Designing a minibinder for an Aquimarina methyltransferase domain-containing protein

The starting design is a 74-residue minibinder that lays its strands and loops against a methyltransferase domain-containing protein from Aquimarina. Structures and the effects of each sequence change are computed, not measured.

Target sequence: MTCSLCKSANTHLFYSSKKRSYSQCETCGVIFLHPEFYLNTTAEKERYDKHSDDIEDEGYQNFVTPLINAVVKNYSVKSHGLDYGCGKTAIVQYLLQKKGYQVAGFDPIYAPSTEVFSNTYDFITCCEVAEHFYFPLQEFKRLHQLLLPGGTLLLKTYLYDHTINFSNWWYKNDPTHVIFYTHESLTFIKEHIGFNTLQIFDDYTLFKV

Starting binder: MKEFELSKDAYEKFKTEEEFEKYLKEIFEEAEKAVENGIKVDFVEFTLKYGGKGYMVYLWQDDDDDLKMHVRKI

The binder's Phe43, Tyr58, Trp60, His70 and Arg72 gather around the target's Trp170. Its acidic Glu3, Asp42 and Asp65 pair with the target's Lys50, Arg47 and Lys18 respectively, and its Asp63 hydrogen-bonds to the target's Tyr15 and Ser17. Every replacement is made in the binder, and each variant is compared with the template, the best design so far.

1. Is tyrosine in place of Trp60 positive, negative or null for affinity? Positive, the prediction says, and this variant becomes the template. The smaller ring still rests on the target's Trp170 and Asn173. Elsewhere, binder Met56 meets the target's Tyr60, and binder Asp63 and Asp65 gain salt bridges to target Lys172 and Lys19, so tyrosine may let the whole face settle better.

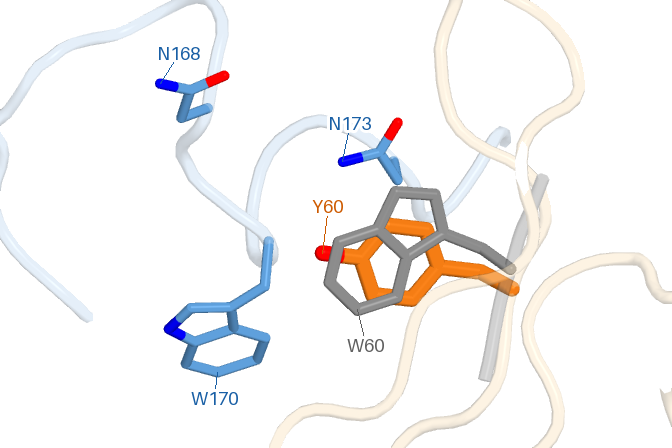
Tyrosine (orange) in place of Trp60 (gray), with the target's Asn168, Trp170 and Asn173 (blue). Throughout, dashed lines are the polar contacts of just the one model drawn; the text follows the consensus of the predictions, so the two can differ.

2. How do proline in place of Lys49 and glutamate in place of Asp63 affect binding? Unfavourably: predicted binding suffers. Lys49 pairs with the target's Glu58, and Asp63 with its Tyr15, Ser17 and Lys172, but the variant finds no reliable placement. Proline may disturb the strand, or glutamate may overreach its partners.

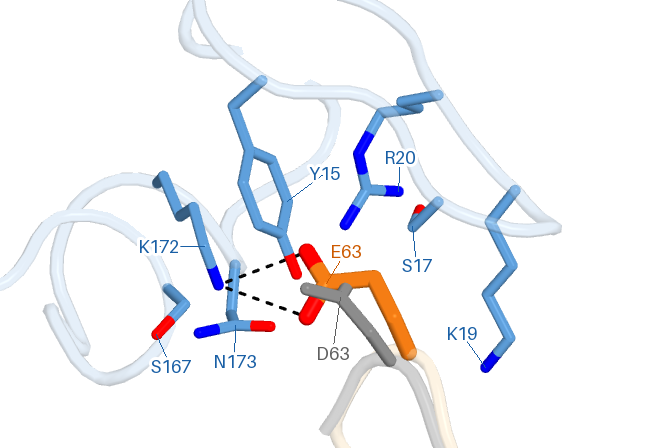
Glutamate in place of Asp63, with the target's Tyr15, Ser17 and Lys172.

3. Would methionine in place of Glu45 and valine in place of Asp63 be an upgrade? No, a large predicted downgrade, and again the binder's placement is uncertain. Neither nonpolar side chain can supply the old hydrogen bonds, from Glu45 to the target's His51 and from Asp63 to its Tyr15 and Ser17. Either loss could matter.

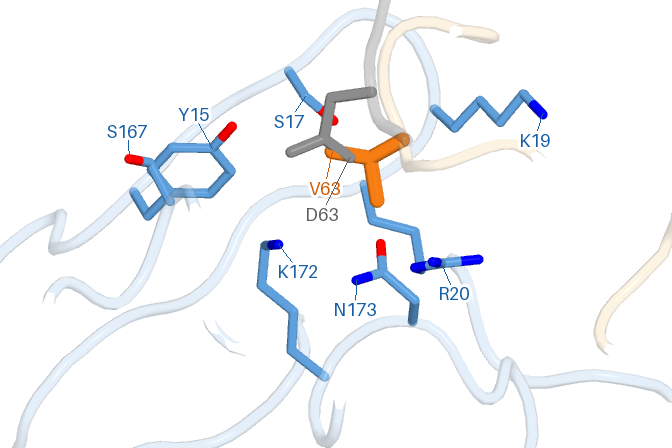
Valine in place of Asp63, with the target's Tyr15, Ser17 and Lys172.

4. How do serine in place of Thr47 and glutamate in place of Arg72 rate for affinity? Positive, most likely, and both enter the template. Serine keeps the hydrogen bond to the target's Asp57 and the contact with Gly59, but leaves its Tyr60. Position 72 trades the target's Phe63 for Tyr158, while binder Ile74 shifts from target Gly59 to Asn62. The credit cannot be divided.

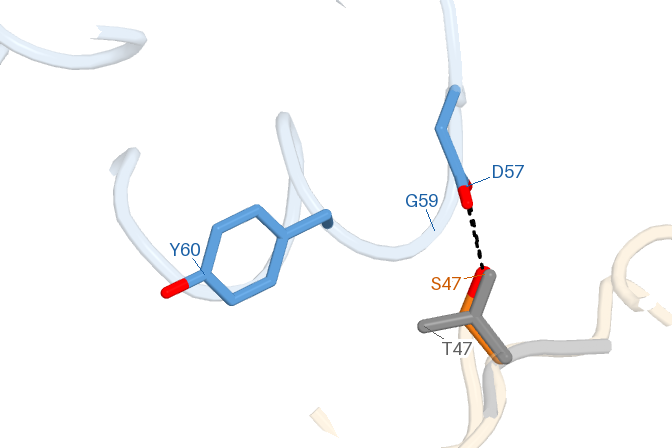
Serine in place of Thr47, with the target's Asp57, Gly59 and Tyr60.

5. What do glutamine in place of Glu3 and tryptophan in place of the binder's Tyr60 do to binding? It is predicted to suffer. Glutamine gives up the salt bridge to the target's Lys50. Tryptophan keeps the contacts with target Trp170 and Asn173, but binder Asp63 stops packing against target Tyr15. This agrees with the earlier preference for tyrosine, though glutamine may contribute.

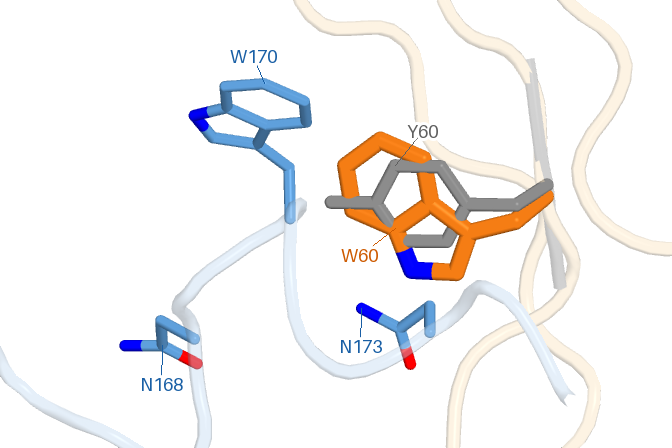
Tryptophan in place of the binder's Tyr60, with the target's Trp170 and Asn173.

6. Suppose asparagine goes in place of Lys22 and valine in place of Ile74: is that an upgrade? Yes, a predicted upgrade, and both are kept. Helical position 22 has no lasting contact with the target either way. Valine touches the target's Asn62 and Phe63 as isoleucine does, and binder Ser47 now meets target Tyr60, perhaps because the smaller side chain allows a closer fit.

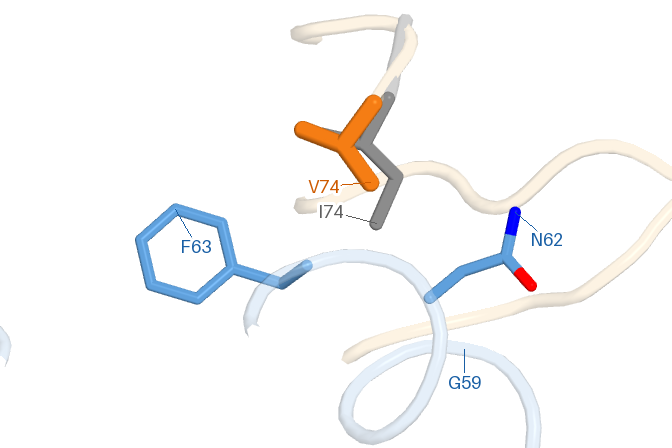
Valine in place of Ile74, with the target's Gly59, Asn62 and Phe63.

7. Is methionine in place of Ser7 positive, negative or null for affinity? Null, most likely, so the template stays. Neither residue at this loop position holds a steady contact with the target.

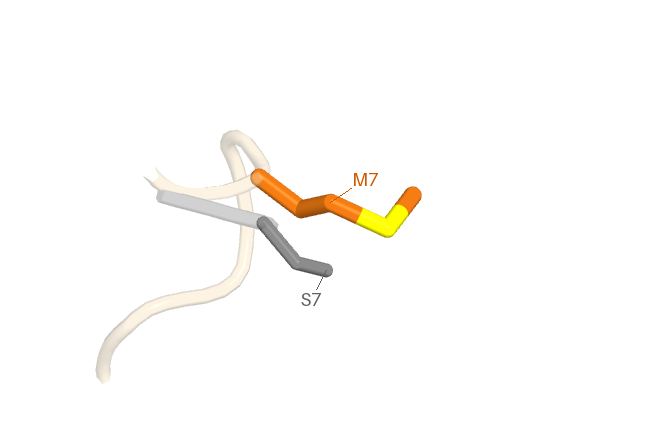
Methionine in place of Ser7, with no target residue close enough to draw.

8. What is the effect of asparagine in place of Lys49 and glutamine in place of the binder's Tyr60? Strongly unfavourable for predicted binding. Asparagine hardly reaches the target's Glu58. Glutamine hydrogen-bonds to the backbone of target Asn173 but abandons Trp170, suggesting that a polar bond is a poor substitute for ring packing. Binder Asp42 and Phe43 also lose their bonds to target Arg47, and new salt bridges elsewhere do not compensate.

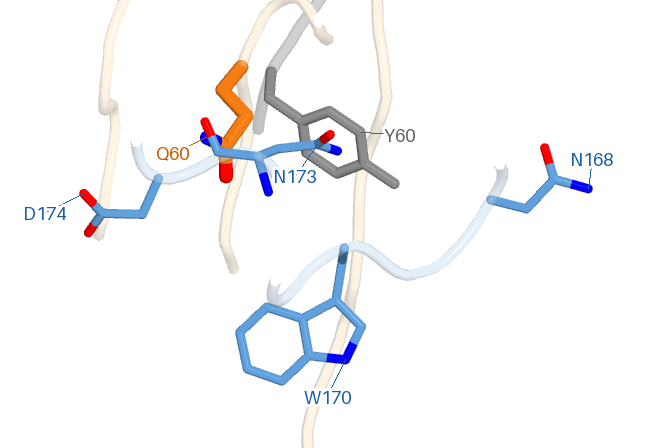
Glutamine in place of the binder's Tyr60, with the target's Trp170, Asn173 and Asp174.

9. Would lysine back in place of Asn22 be an upgrade? No, more of a wash in the prediction, and asparagine stays. Neither engages the target. Since undoing this replacement costs little, valine at 74 probably accounts for the gain in variant 6.

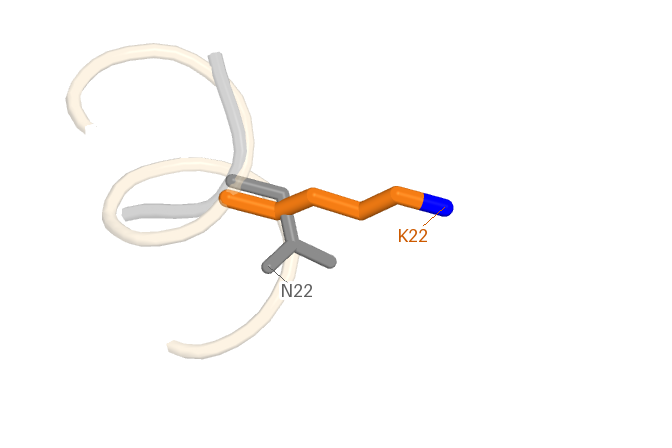
Lysine in place of Asn22, with no target residue close enough to draw.

10. How do glutamine in place of Glu45 and tyrosine in place of Leu48 rate for affinity? Null, most likely, and neither is kept. By now Glu45 only grazes the target's His51 and Tyr60, and glutamine grazes just the latter. Either residue at 48 merely brushes target Gly59, so little is at stake.

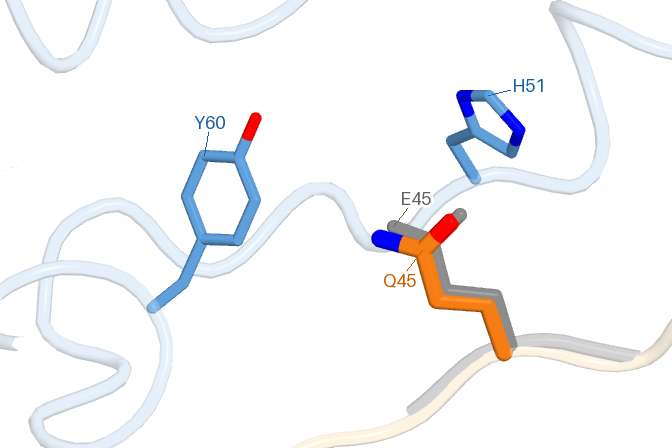
Glutamine in place of Glu45, with the target's His51 and Tyr60.

11. How does threonine in place of Asp42 affect binding? Favourably: predicted binding improves, and threonine joins the template. Aspartate offers the target's Arg47 a salt bridge and a backbone hydrogen bond, whereas threonine packs against Arg47 and Pro175. Binder Glu3 also loses its salt bridge to target Lys50. A snug fit here seems worth more than these charge pairs, which water can weaken.

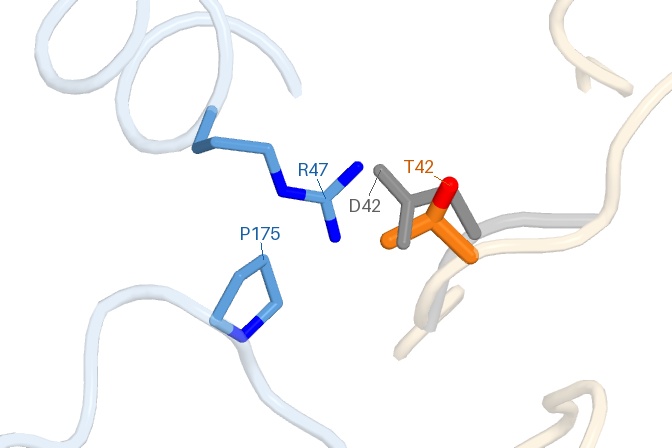
Threonine in place of Asp42, with the target's Arg47 and Pro175.

12. Would asparagine in place of Asp65 be an upgrade? No, a predicted wash, so aspartate stays. Salt bridges to the target's Lys18 and Lys19 give way to a hydrogen bond with Lys19, which apparently serves about as well.

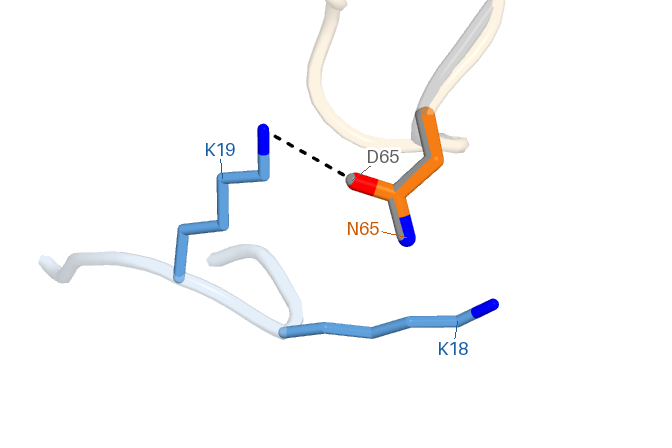
Asparagine in place of Asp65, with the target's Lys18 and Lys19.

13. Are phenylalanine in place of the binder's Tyr60 and glutamine in place of Asp64 positive, negative or null for affinity? Null, most likely, and the template stands. Phenylalanine keeps the packing on the target's Trp170 and Asn173, suggesting that the ring matters more than the hydroxyl. Position 64 only skims target Lys18 with either residue.

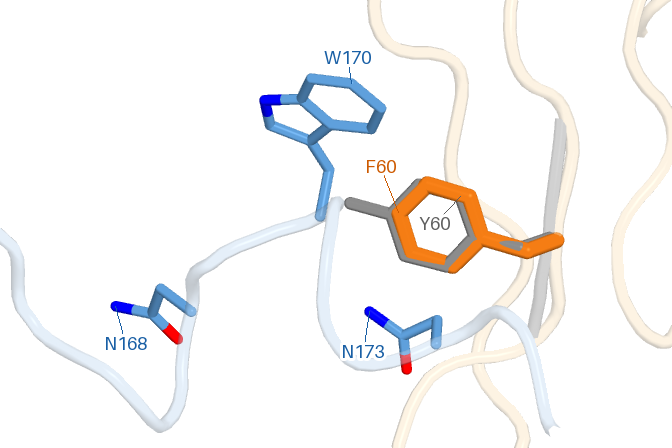
Phenylalanine in place of the binder's Tyr60, with the target's Trp170 and Asn173.

14. What does histidine in place of Lys49 do to binding? Predicted binding is essentially unaltered, and lysine stays. Histidine still lies against the target's Glu58, with a hydrogen bond standing in for the salt bridge.

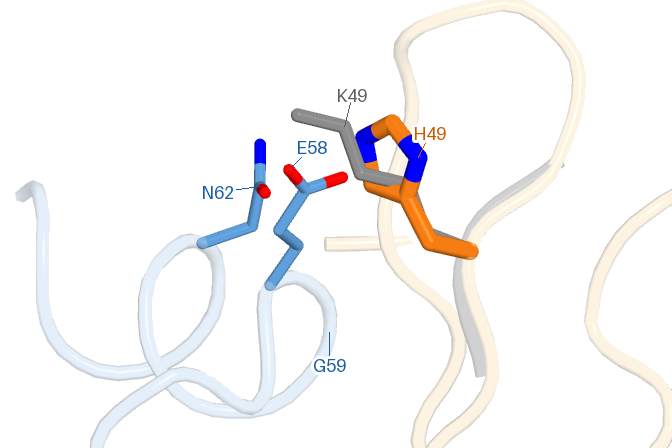
Histidine in place of Lys49, with the target's Glu58, Gly59 and Asn62.

15. Suppose aspartate goes in place of Glu3 and arginine in place of Glu45: is that an upgrade? No, the prediction is about even, and neither is kept. Both old residues are marginal contacts. Aspartate forms salt bridges with the target's Arg47 and Lys50, while arginine hydrogen-bonds to its His51 and packs on His51 and Tyr60. The contacts do not explain why nothing is gained.

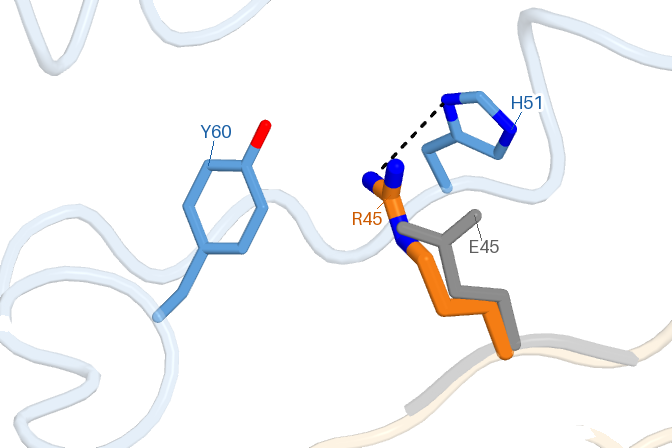
Arginine in place of Glu45, with the target's His51 and Tyr60.

16. How do threonine in place of Ser47 and phenylalanine in place of Asp63 rate for affinity? Strongly negative, most likely. Threonine keeps the bond to the target's Asp57 but loses one to the backbone of its Tyr60. Phenylalanine spreads over target Tyr15, Ser17, Arg20, Tyr22, Lys172 and Asn173, yet forfeits aspartate's hydrogen bonds and salt bridge. Binder Gln61 and Asp65 also lose bonds to target Lys19 and Lys18. A bulky ring in this polar site is the likelier cause, though it is not tested alone.

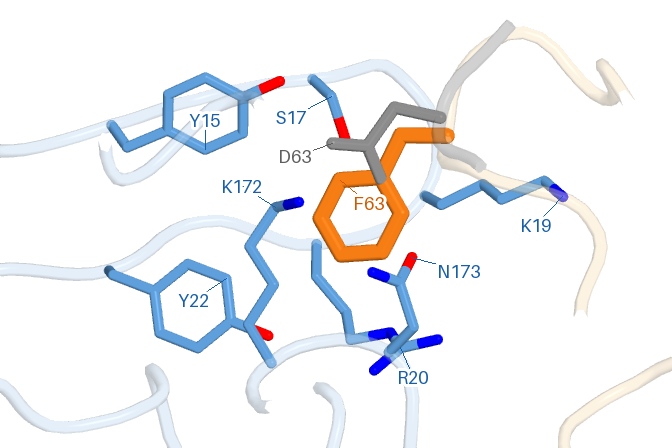
Phenylalanine in place of Asp63, with the target's Tyr15, Ser17, Arg20, Tyr22, Lys172 and Asn173.

17. What is the effect of glutamine in place of Glu3 and glutamate in place of Asp62? Very unfavourable: predicted binding suffers badly. Glutamine packs on the target's Lys50. Glutamate drops the backbone bond to target Lys19 and reaches Tyr15, Ser17 and Lys172, the partners of binder Asp63. Binder Gln61 also releases Lys19, Thr42 and Phe43 lose contacts with target Arg47, and binder Tyr11 finds new partners. The binder appears to shift into a poorer position.

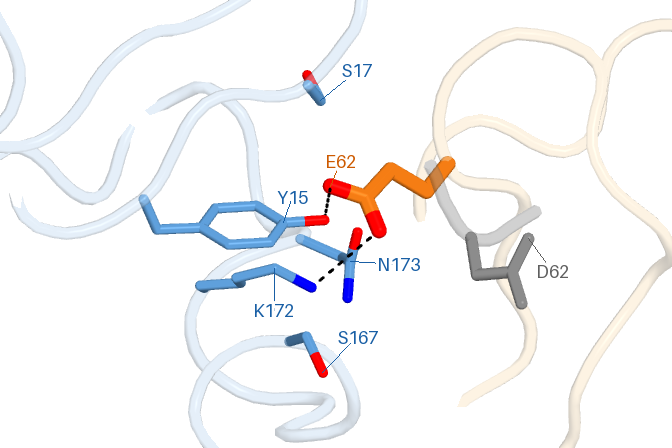
Glutamate in place of Asp62, with the target's Tyr15, Ser17 and Lys172.

18. Would glutamate in place of Asp65 be an upgrade? No, more of a wash in the prediction, so aspartate stays. The longer acid keeps the salt bridge to the target's Lys19 and loses the one to Lys18, which again looks dispensable.

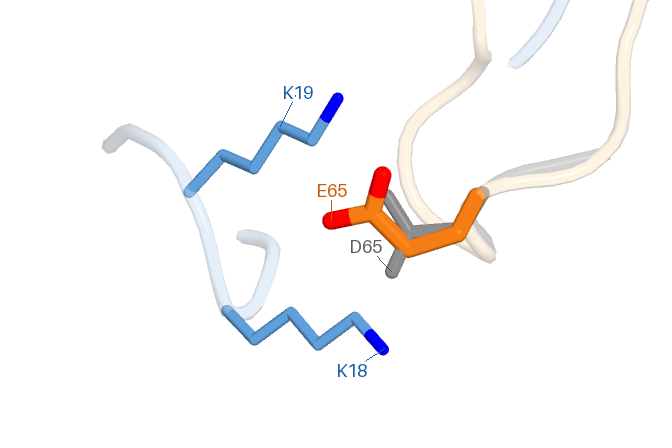
Glutamate in place of Asp65, with the target's Lys18 and Lys19.

The best design is variant 11, which carries Asn22, Thr42, Ser47, Tyr60, Glu72 and Val74. It is predicted to bind far better than the start, with a confidently modelled interface.

Final binder: MKEFELSKDAYEKFKTEEEFENYLKEIFEEAEKAVENGIKVTFVEFSLKYGGKGYMVYLYQDDDDDLKMHVEKV

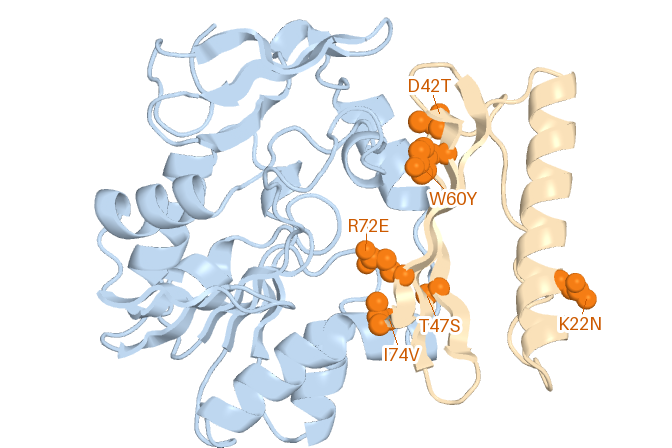
The final complex, with the target pale blue, the binder pale orange and side chains that differ from the start as orange spheres.

The predictions favor an aromatic cluster around the target's Trp170, made of binder Phe43, Tyr58, His70 and a tyrosine or phenylalanine at 60. They favor compact side chains at the binder's other improved sites: threonine at 42 against target Arg47 and Pro175, and valine at 74 against Asn62 and Phe63. Serine at 47, bonded to target Asp57, and glutamate at 72, bonded to Tyr158, are supported as a pair. Lysine or histidine at 49 suits the target's Glu58, and an acid or asparagine at 65 suits its Lys19.

They also favor keeping binder Asp63 against the target's Tyr15, Ser17 and Lys172, with the backbone of Gln61 and Asp62 bonded to its Lys19. Every variant that alters 62 or 63 fares worse, though each carries a second replacement. Tryptophan at 60 is best avoided, as probably are glutamine there and proline at 49. Extra contacts alone are no guarantee of better predicted binding.